A protein surface that mixes hydrophobic side chains, charged groups and exposed backbone sets a binder several tasks at once. It must cover the greasy parts without crowding them, while offering partners to the polar groups it takes away from water. The target here, a PepSY domain-containing protein, presents such a surface to a helical minibinder of 79 residues.

Target sequence: MGAMKTSIKVLSCTFALLLALWPAARADDDWRSLHDDVRAGRLVSLGSVLDWLEQHYVGNVIEVELDRDDGKVYYEIEMVGPQGQVVEFEFDAATGELVGIEGVNINGMKR

Starting binder sequence: SEPFEELVKYFKEKMENPDEDEYYEVLSELKKILKELKEEMAEAARNGDDEEIEEVAEQYPTIFPLYLKLLIMYPEESQ

This is the structural model for those sequences.
Amino acid sequence: MGAMKTSIKVLSCTFALLLALWPAARADDDWRSLHDDVRAGRLVSLGSVLDWLEQHYVGNVIEVELDRDDGKVYYEIEMVGPQGQVVEFEFDAATGELVGIEGVNINGMKR
Amino acid sequence: SEPFEELVKYFKEKMENPDEDEYYEVLSELKKILKELKEEMAEAARNGDDEEIEEVAEQYPTIFPLYLKLLIMYPEESQ
Repeated sequence: MGAMKTSIKVLSCTFALLLALWPAARADDDWRSLHDDVRAGRLVSLGSVLDWLEQHYVGNVIEVELDRDDGKVYYEIEMVGPQGQVVEFEFDAATGELVGIEGVNINGMKR
Repeated sequence: SEPFEELVKYFKEKMENPDEDEYYEVLSELKKILKELKEEMAEAARNGDDEEIEEVAEQYPTIFPLYLKLLIMYPEESQ
């Protein structure tokens, strides 16, 4: 009885710690590497890309993701425009250049 | 106070001058919550659970700005 109770408590605590650490480590690796690259001057900052986007388009950012393809890094940013349109912007993280835009009524969001 | 409001307060406090390890821990926790909210929305929509849909639709726009603010902030590691 006592040994069973102690074992269950230990397993529960260990399991919770493993779950918390495992997803956290996986979720942080891309952004930590990106921040290192920005500090080193290899990539432009997310903040600078978001500033450019705000200067040229009207809307609210609802999602930001990193995409790695063929050794290149991209910022993928989704915005909701004033007519409820969802538009995805893709920026080359090394240059800060807009390289893709997908959605409907994109001209309705232009400044 | 409600559990969600306490969660938001927790993150706001942890985001005030975090060291590098705290920064990435909080970033990961926020990303996990946003992922869980997306999954909850998908399930609620599939089940026609309007109350859950409304709850998630209020919680996501509350959490996402915290995550975005943290993403554009750099930890102080060279001071």

All structures and outcomes below are computed predictions, and none has been measured. Each variant is built from and compared with the baseline, meaning the best design up to that point.

## Tyr23Pro and Phe64Arg

In the binder, Tyr23 on helix 2 rests against the target's His35, and Phe64 on helix 3 covers the target strand at Val61, Ile62 and Glu63. What happens with Tyr23Pro and Phe64Arg together?

Predicted binding is much weaker, and the model cannot place the binder with confidence. Proline may disrupt the helix, and arginine may bring charge into a largely hydrophobic contact, but this pair does not separate the two effects.

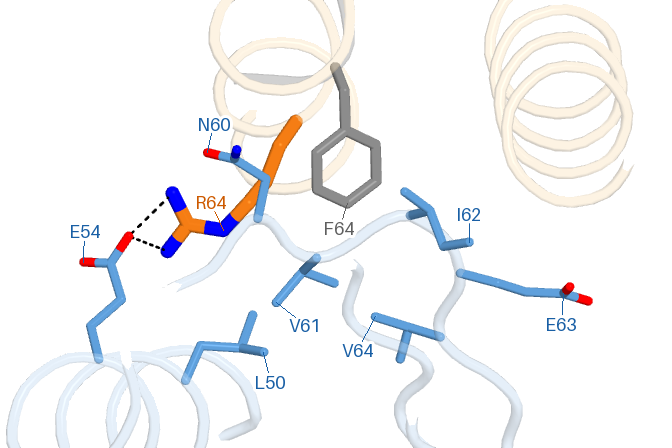
Phe64Arg, with the old side chain in gray, the new one in orange and target residues, including Val61, Ile62 and Glu63, in blue. The close-ups each come from a single predicted structure, whose polar contacts are dashed; the text goes by what most predictions agree on, which may be fewer bonds.

## Ile33Val

The binder's Ile33, on helix 2, has no lasting contact with the target. Does removing one methyl group through Ile33Val matter?

Predicted affinity is about the same, and the change is not kept. Val33 makes no lasting contact either, which may explain the tolerance. The binder shifts, bringing its Tyr24 against the target's Trp31, while its Tyr67 loses a hydrogen bond to that residue.

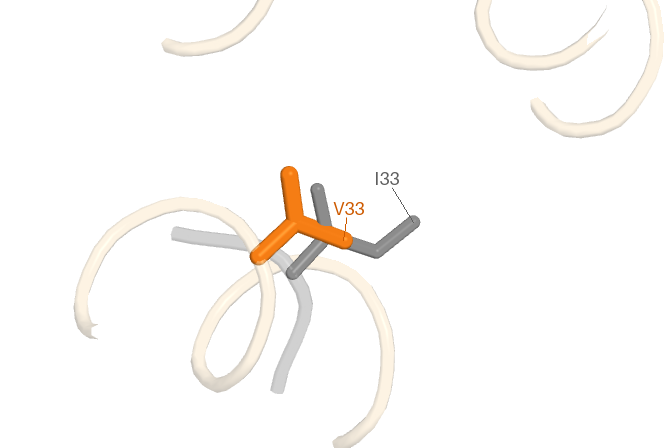
Ile33Val, with no target residue near enough to be shown.

## Ile72Ala

On binder helix 3, Ile72 lies against the target's Leu46 and Gly47. How does Ile72Ala fare?

This change is expected to hurt. Ala72 only grazes the target's Gly47 and Leu50. The binder's Pro75 gains contacts with target residues His35 and Arg39, but its Tyr67 loses the hydrogen bond to Trp31. Alanine is probably too small to cover this hydrophobic patch.

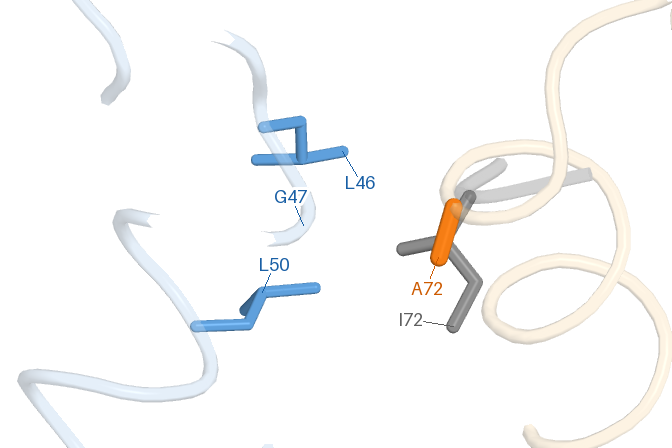
Ile72Ala beside the target's Leu46, Gly47 and Leu50.

## Leu27Ala and Ile72Leu

Leu27, on binder helix 2, leans on the target's Trp31, while the binder's Ile72 meets Leu46 and Gly47. What do Leu27Ala and Ile72Leu do together?

Predicted affinity decreases. In a shifted pose, Ala27 has no steady partner, Leu72 packs against the target's Leu46 alone, and the binder's Leu68 leaves the target's Val61. Lost hydrophobic packing is a plausible cause, though either change could be responsible.

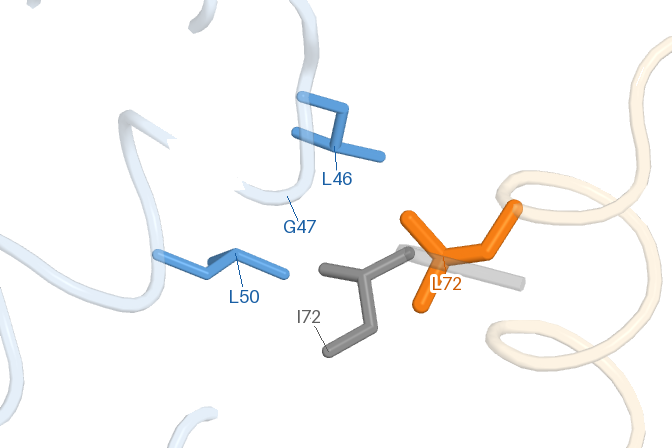
Ile72Leu beside the target's Leu46, Gly47 and Leu50.

## Tyr67Val

Tyr67, on binder helix 3, forms a hydrogen bond with the target's Trp31. What is the effect of Tyr67Val?

By the model, this variant is far less likely to bind, and no reliable pose emerges. Valine lacks both the ring and the hydroxyl and is less comfortable in a helix, so the cost may go well beyond the hydrogen bond.

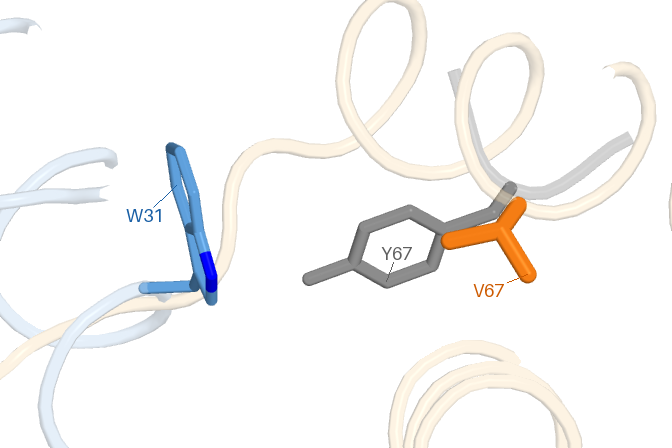
Tyr67Val near the target's Trp31, with the variant overlaid on the earlier design's pose.

## Lys38Tyr

Lys38, on binder helix 2, forms a salt bridge with the target's Glu63. What follows when Lys38Tyr trades charge for an aromatic ring?

Predicted affinity decreases sharply, leaving the binder's position uncertain. Tyrosine cannot balance the glutamate's charge, and its rigid ring may fit poorly where a flexible chain sits in the baseline.

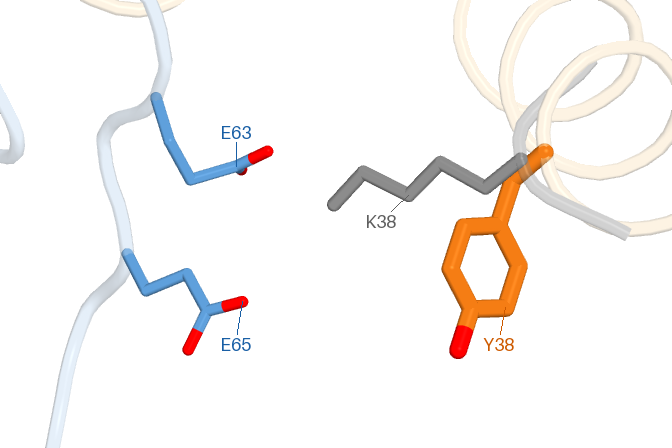
Lys38Tyr near the target's Glu63 and Glu65, with the variant overlaid on the earlier design's pose.

## Tyr74Pro

In the loop after binder helix 3, Tyr74 touches the target's His35. How does the model respond to Tyr74Pro?

Predicted binding is stronger, and this variant becomes the baseline. Pro74 keeps the His35 contact, and a shift in pose brings the binder's Tyr24 against the target's Trp31. A more compact residue may let the loop settle more easily against the target.

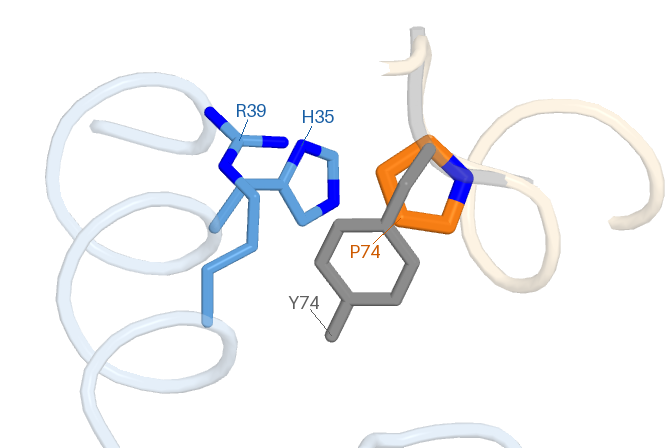
Tyr74Pro near the target's His35 and Arg39, with the old binder overlaid on the new pose.

## Glu20Asp and Glu77Leu

Glu20, on binder helix 2, forms a salt bridge with the target's Arg32 but also sits near its negatively charged Asp36. The binder's loop residue Glu77 rests against the target's Arg39. What comes of combining Glu20Asp and Glu77Leu?

The pair is expected to hurt. The pose shifts, yet Asp20 keeps the salt bridge and Leu77 still touches Arg39. These contacts do not explain the result or single out either change.

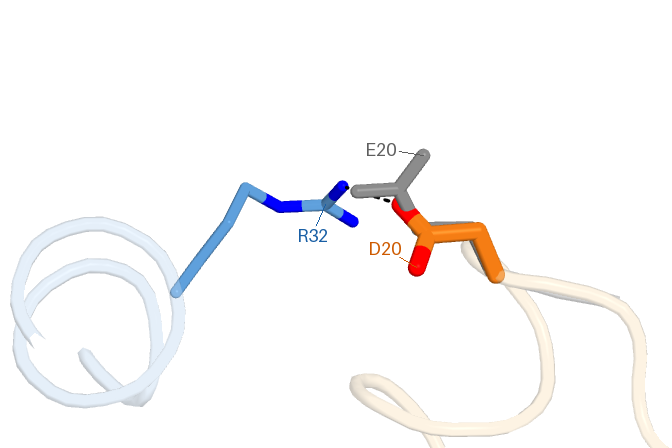
Glu20Asp near the target's Arg32, with the old binder overlaid on the new pose.

## Tyr24Phe

Tyr24, on binder helix 2, nestles against the target's Trp31, Arg32 and His35 and hydrogen-bonds to that histidine. What happens when Tyr24Phe removes its hydroxyl?

Predicted binding is weaker. Phe24 still touches Arg32 and His35 but loses the hydrogen bond and the Trp31 contact. The hydroxyl probably helps position the ring, and new His35 contacts from the binder's Tyr23 and Pro75 apparently do not compensate.

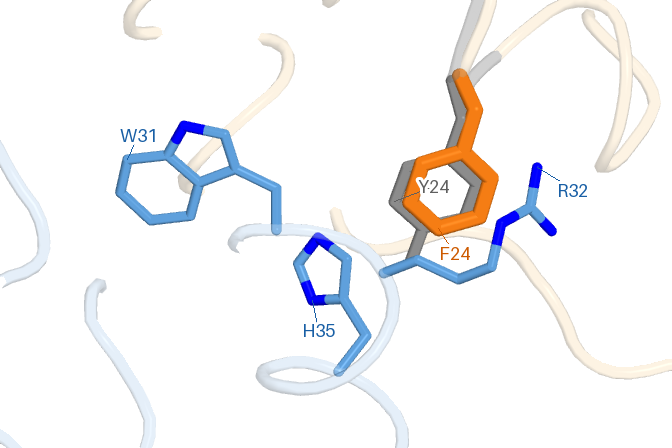
Tyr24Phe near the target's Trp31, Arg32 and His35, with the old binder overlaid on the new pose.

## Phe64Val

The binder's Phe64 lies across the target's Val61, Ile62 and Glu63. How does Phe64Val, smaller but still hydrophobic, compare?

Predicted affinity falls steeply, and the model finds no convincing placement. Hydrophobic character alone seems insufficient here, as the strand may need the reach and flat face of the ring.

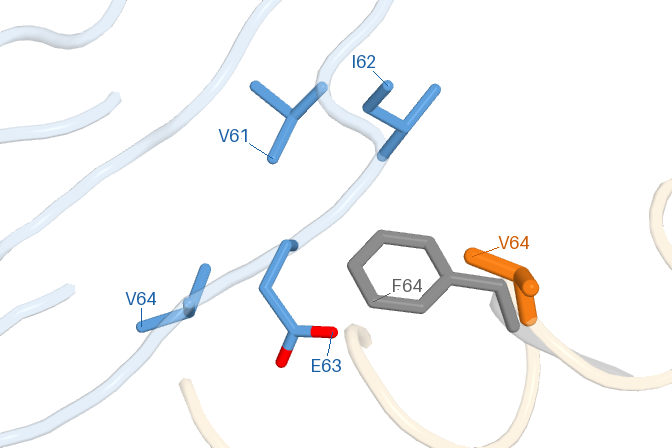
Phe64Val near target residues Val61 to Val64, with the variant overlaid on the earlier design's pose.

## Glu20Tyr

The binder's Glu20 has an opposite charge nearby in the target's Arg32 and a like charge in its Asp36. Which way does Glu20Tyr tip the balance?

The variant is much less likely to bind, by the model. The pose shifts, and Tyr20 only brushes the target's Arg32, Asp36 and Arg39. The salt bridge appears to be worth more than any relief from repulsion.

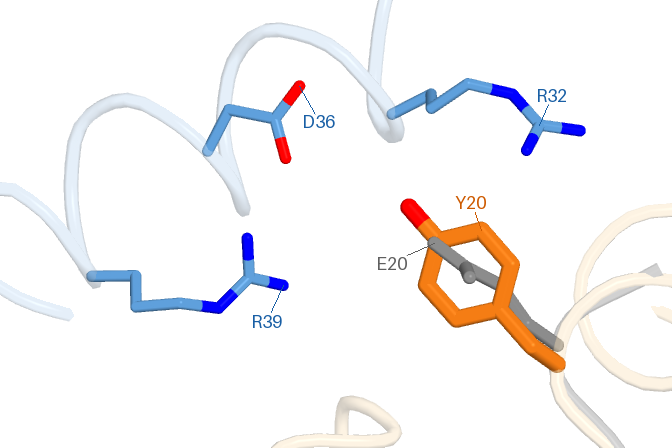
Glu20Tyr beside the target's Arg32, Asp36 and Arg39.

## Ala57Leu and Tyr67Phe

On binder helix 3, Ala57 touches the target's Ser12, and Tyr67 hydrogen-bonds to the target's Trp31. What results from Ala57Leu with Tyr67Phe?

Predicted affinity decreases. Leu57 has no lasting target contact, while Phe67 packs against Trp31. The binder shifts, and its Lys31 gains a hydrogen bond to the backbone of the target's Val64. Either change could carry the cost, although the milder loss than with Tyr67Val suggests that the ring is useful.

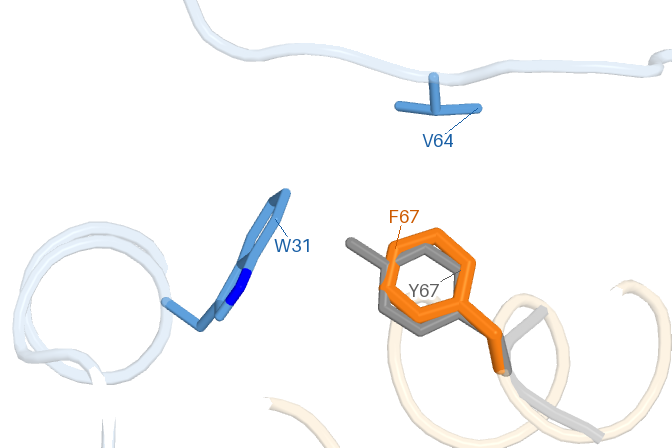
Tyr67Phe near the target's Trp31 and Val64, with the old binder overlaid on the new pose.

## Phe64Tyr

The binder's Phe64 presents a nonpolar ring to the target's Val61, Ile62 and Glu63. What does adding a hydroxyl through Phe64Tyr do?

It is expected to hurt considerably. In a shifted pose, Tyr64 keeps Ile62 and Glu63 and hydrogen-bonds to the backbone of the target's Val64, but loses Val61. Accommodating the hydroxyl may pull the ring out of its hydrophobic seat, so a new hydrogen bond need not be a net gain.

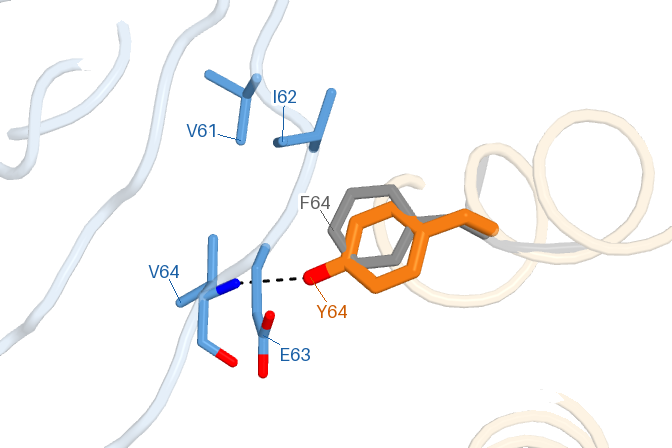
Phe64Tyr near target residues Val61 to Val64, with the old binder overlaid on the new pose.

## Glu40Gln and Pro74Ala

Glu40, on binder helix 2, has no steady target partner, and the binder's loop residue Pro74 touches the target's His35. How do Glu40Gln and Pro74Ala fare together?

Predicted affinity increases, and both changes enter the baseline. Gln40 has no steady partner in this variant either, and Ala74 keeps His35. As the pose shifts, the binder's Tyr23 and Pro75 gain contacts with His35, and its Ile72 reaches the target's Leu50. Its Tyr24 and Tyr67 lose their hydrogen bonds, and Tyr24 also leaves the target's Trp31. The new seating may be better overall, but neither change can be credited alone.

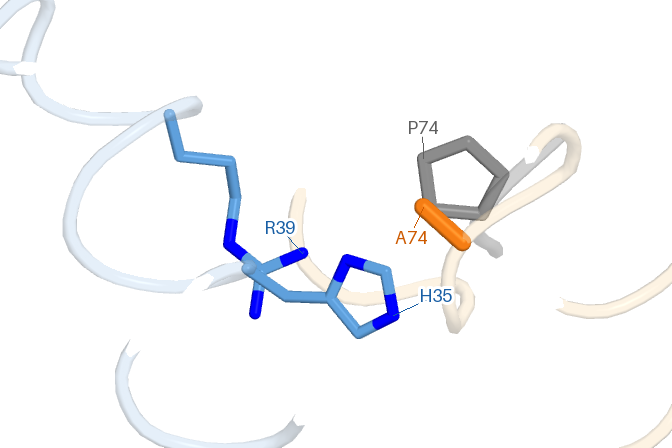
Pro74Ala beside the target's His35 and Arg39.

## Leu27Ile

Leu27, on binder helix 2, sits against the target's Trp31. What happens when Leu27Ile moves the side chain's branch closer to the backbone?

The change is expected to help, and it joins the baseline. Ile27 touches the target's Asp28 as well as Trp31. The binder repositions, bringing its Pro3 and Phe4 against the target's Thr14 and Leu17, respectively. Meanwhile its Tyr23 leaves the target's His35, its Leu68 leaves Val61, and its Glu20 approaches Asp36. The altered shape may favor a pose that draws binder helix 1 into the interface.

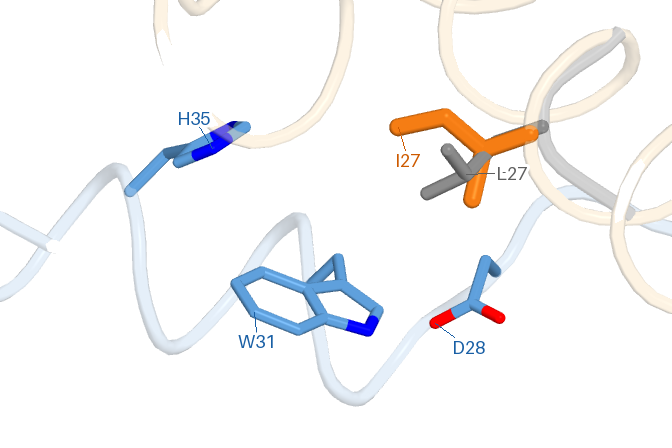
Leu27Ile near the target's Asp28, Trp31 and His35, with the old binder overlaid on the new pose.

## Leu37Ala

Leu37, on binder helix 2, packs against the target's Leu17. What is the effect of Leu37Ala?

Predicted binding is weaker, so leucine stays. Ala37 makes no lasting contact, the pose shifts, and the binder's Pro3, Phe4 and Glu29 part from the target's Thr14, Leu17 and Leu21, respectively. Leu37 probably supports a wider patch of packing along this hydrophobic target helix.

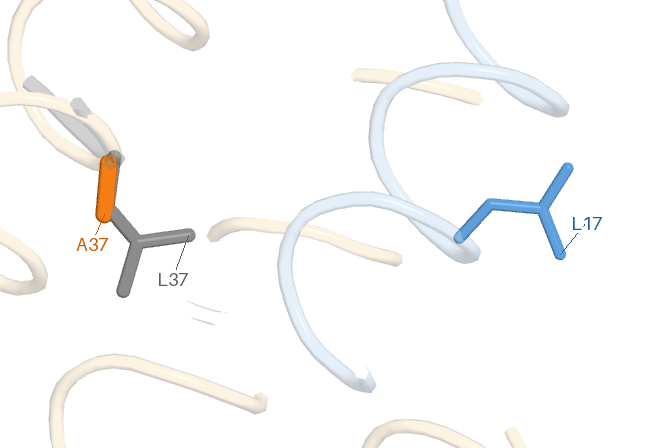
Leu37Ala beside the target's Leu17.

## What the predictions favor

The best design overall carries Leu27Ile, Glu40Gln and Tyr74Ala, the last reached by way of proline. Its predicted binding is much stronger than that of the starting design, and its interface is modelled with confidence.

Final binder sequence: SEPFEELVKYFKEKMENPDEDEYYEVISELKKILKELKEQMAEAARNGDDEEIEEVAEQYPTIFPLYLKLLIMAPEESQ

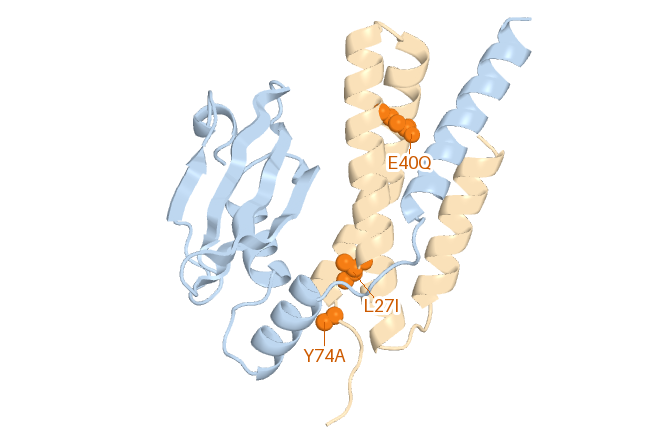
The whole final complex, with the target in pale blue, the binder in pale orange and side chains that differ from the start as orange spheres.

The predictions favor closely fitted hydrophobic packing. On the binder, that means phenylalanine at 64 over the target strand, isoleucine at 72 against the target's Leu46 and Leu50, and isoleucine at 27 against its Trp31. Leucine at 37 joins binder helix 1 in covering the target helix around Leu17.

They also favor matched polar groups: glutamate at binder position 20 for the target's Arg32, lysine at 38 for its Glu63, and tyrosine at 24 for its His35. Tyrosine is preferred at binder position 67, although it has no steady target contact in the final model. A compact residue suits binder position 74. The binder's Gln40 ends up hydrogen-bonded to the backbone of the target's Cys13, but its separate value is untested.

The changes to avoid, by these predictions, are trimming the binder's Leu37, Tyr67 or Ile72 to small residues, replacing its salt-bridging Glu20 or Lys38 with tyrosine, and removing the hydroxyl from its Tyr24. Binder position 64 looks especially exacting, since both a smaller side chain and an added hydroxyl greatly weaken predicted binding.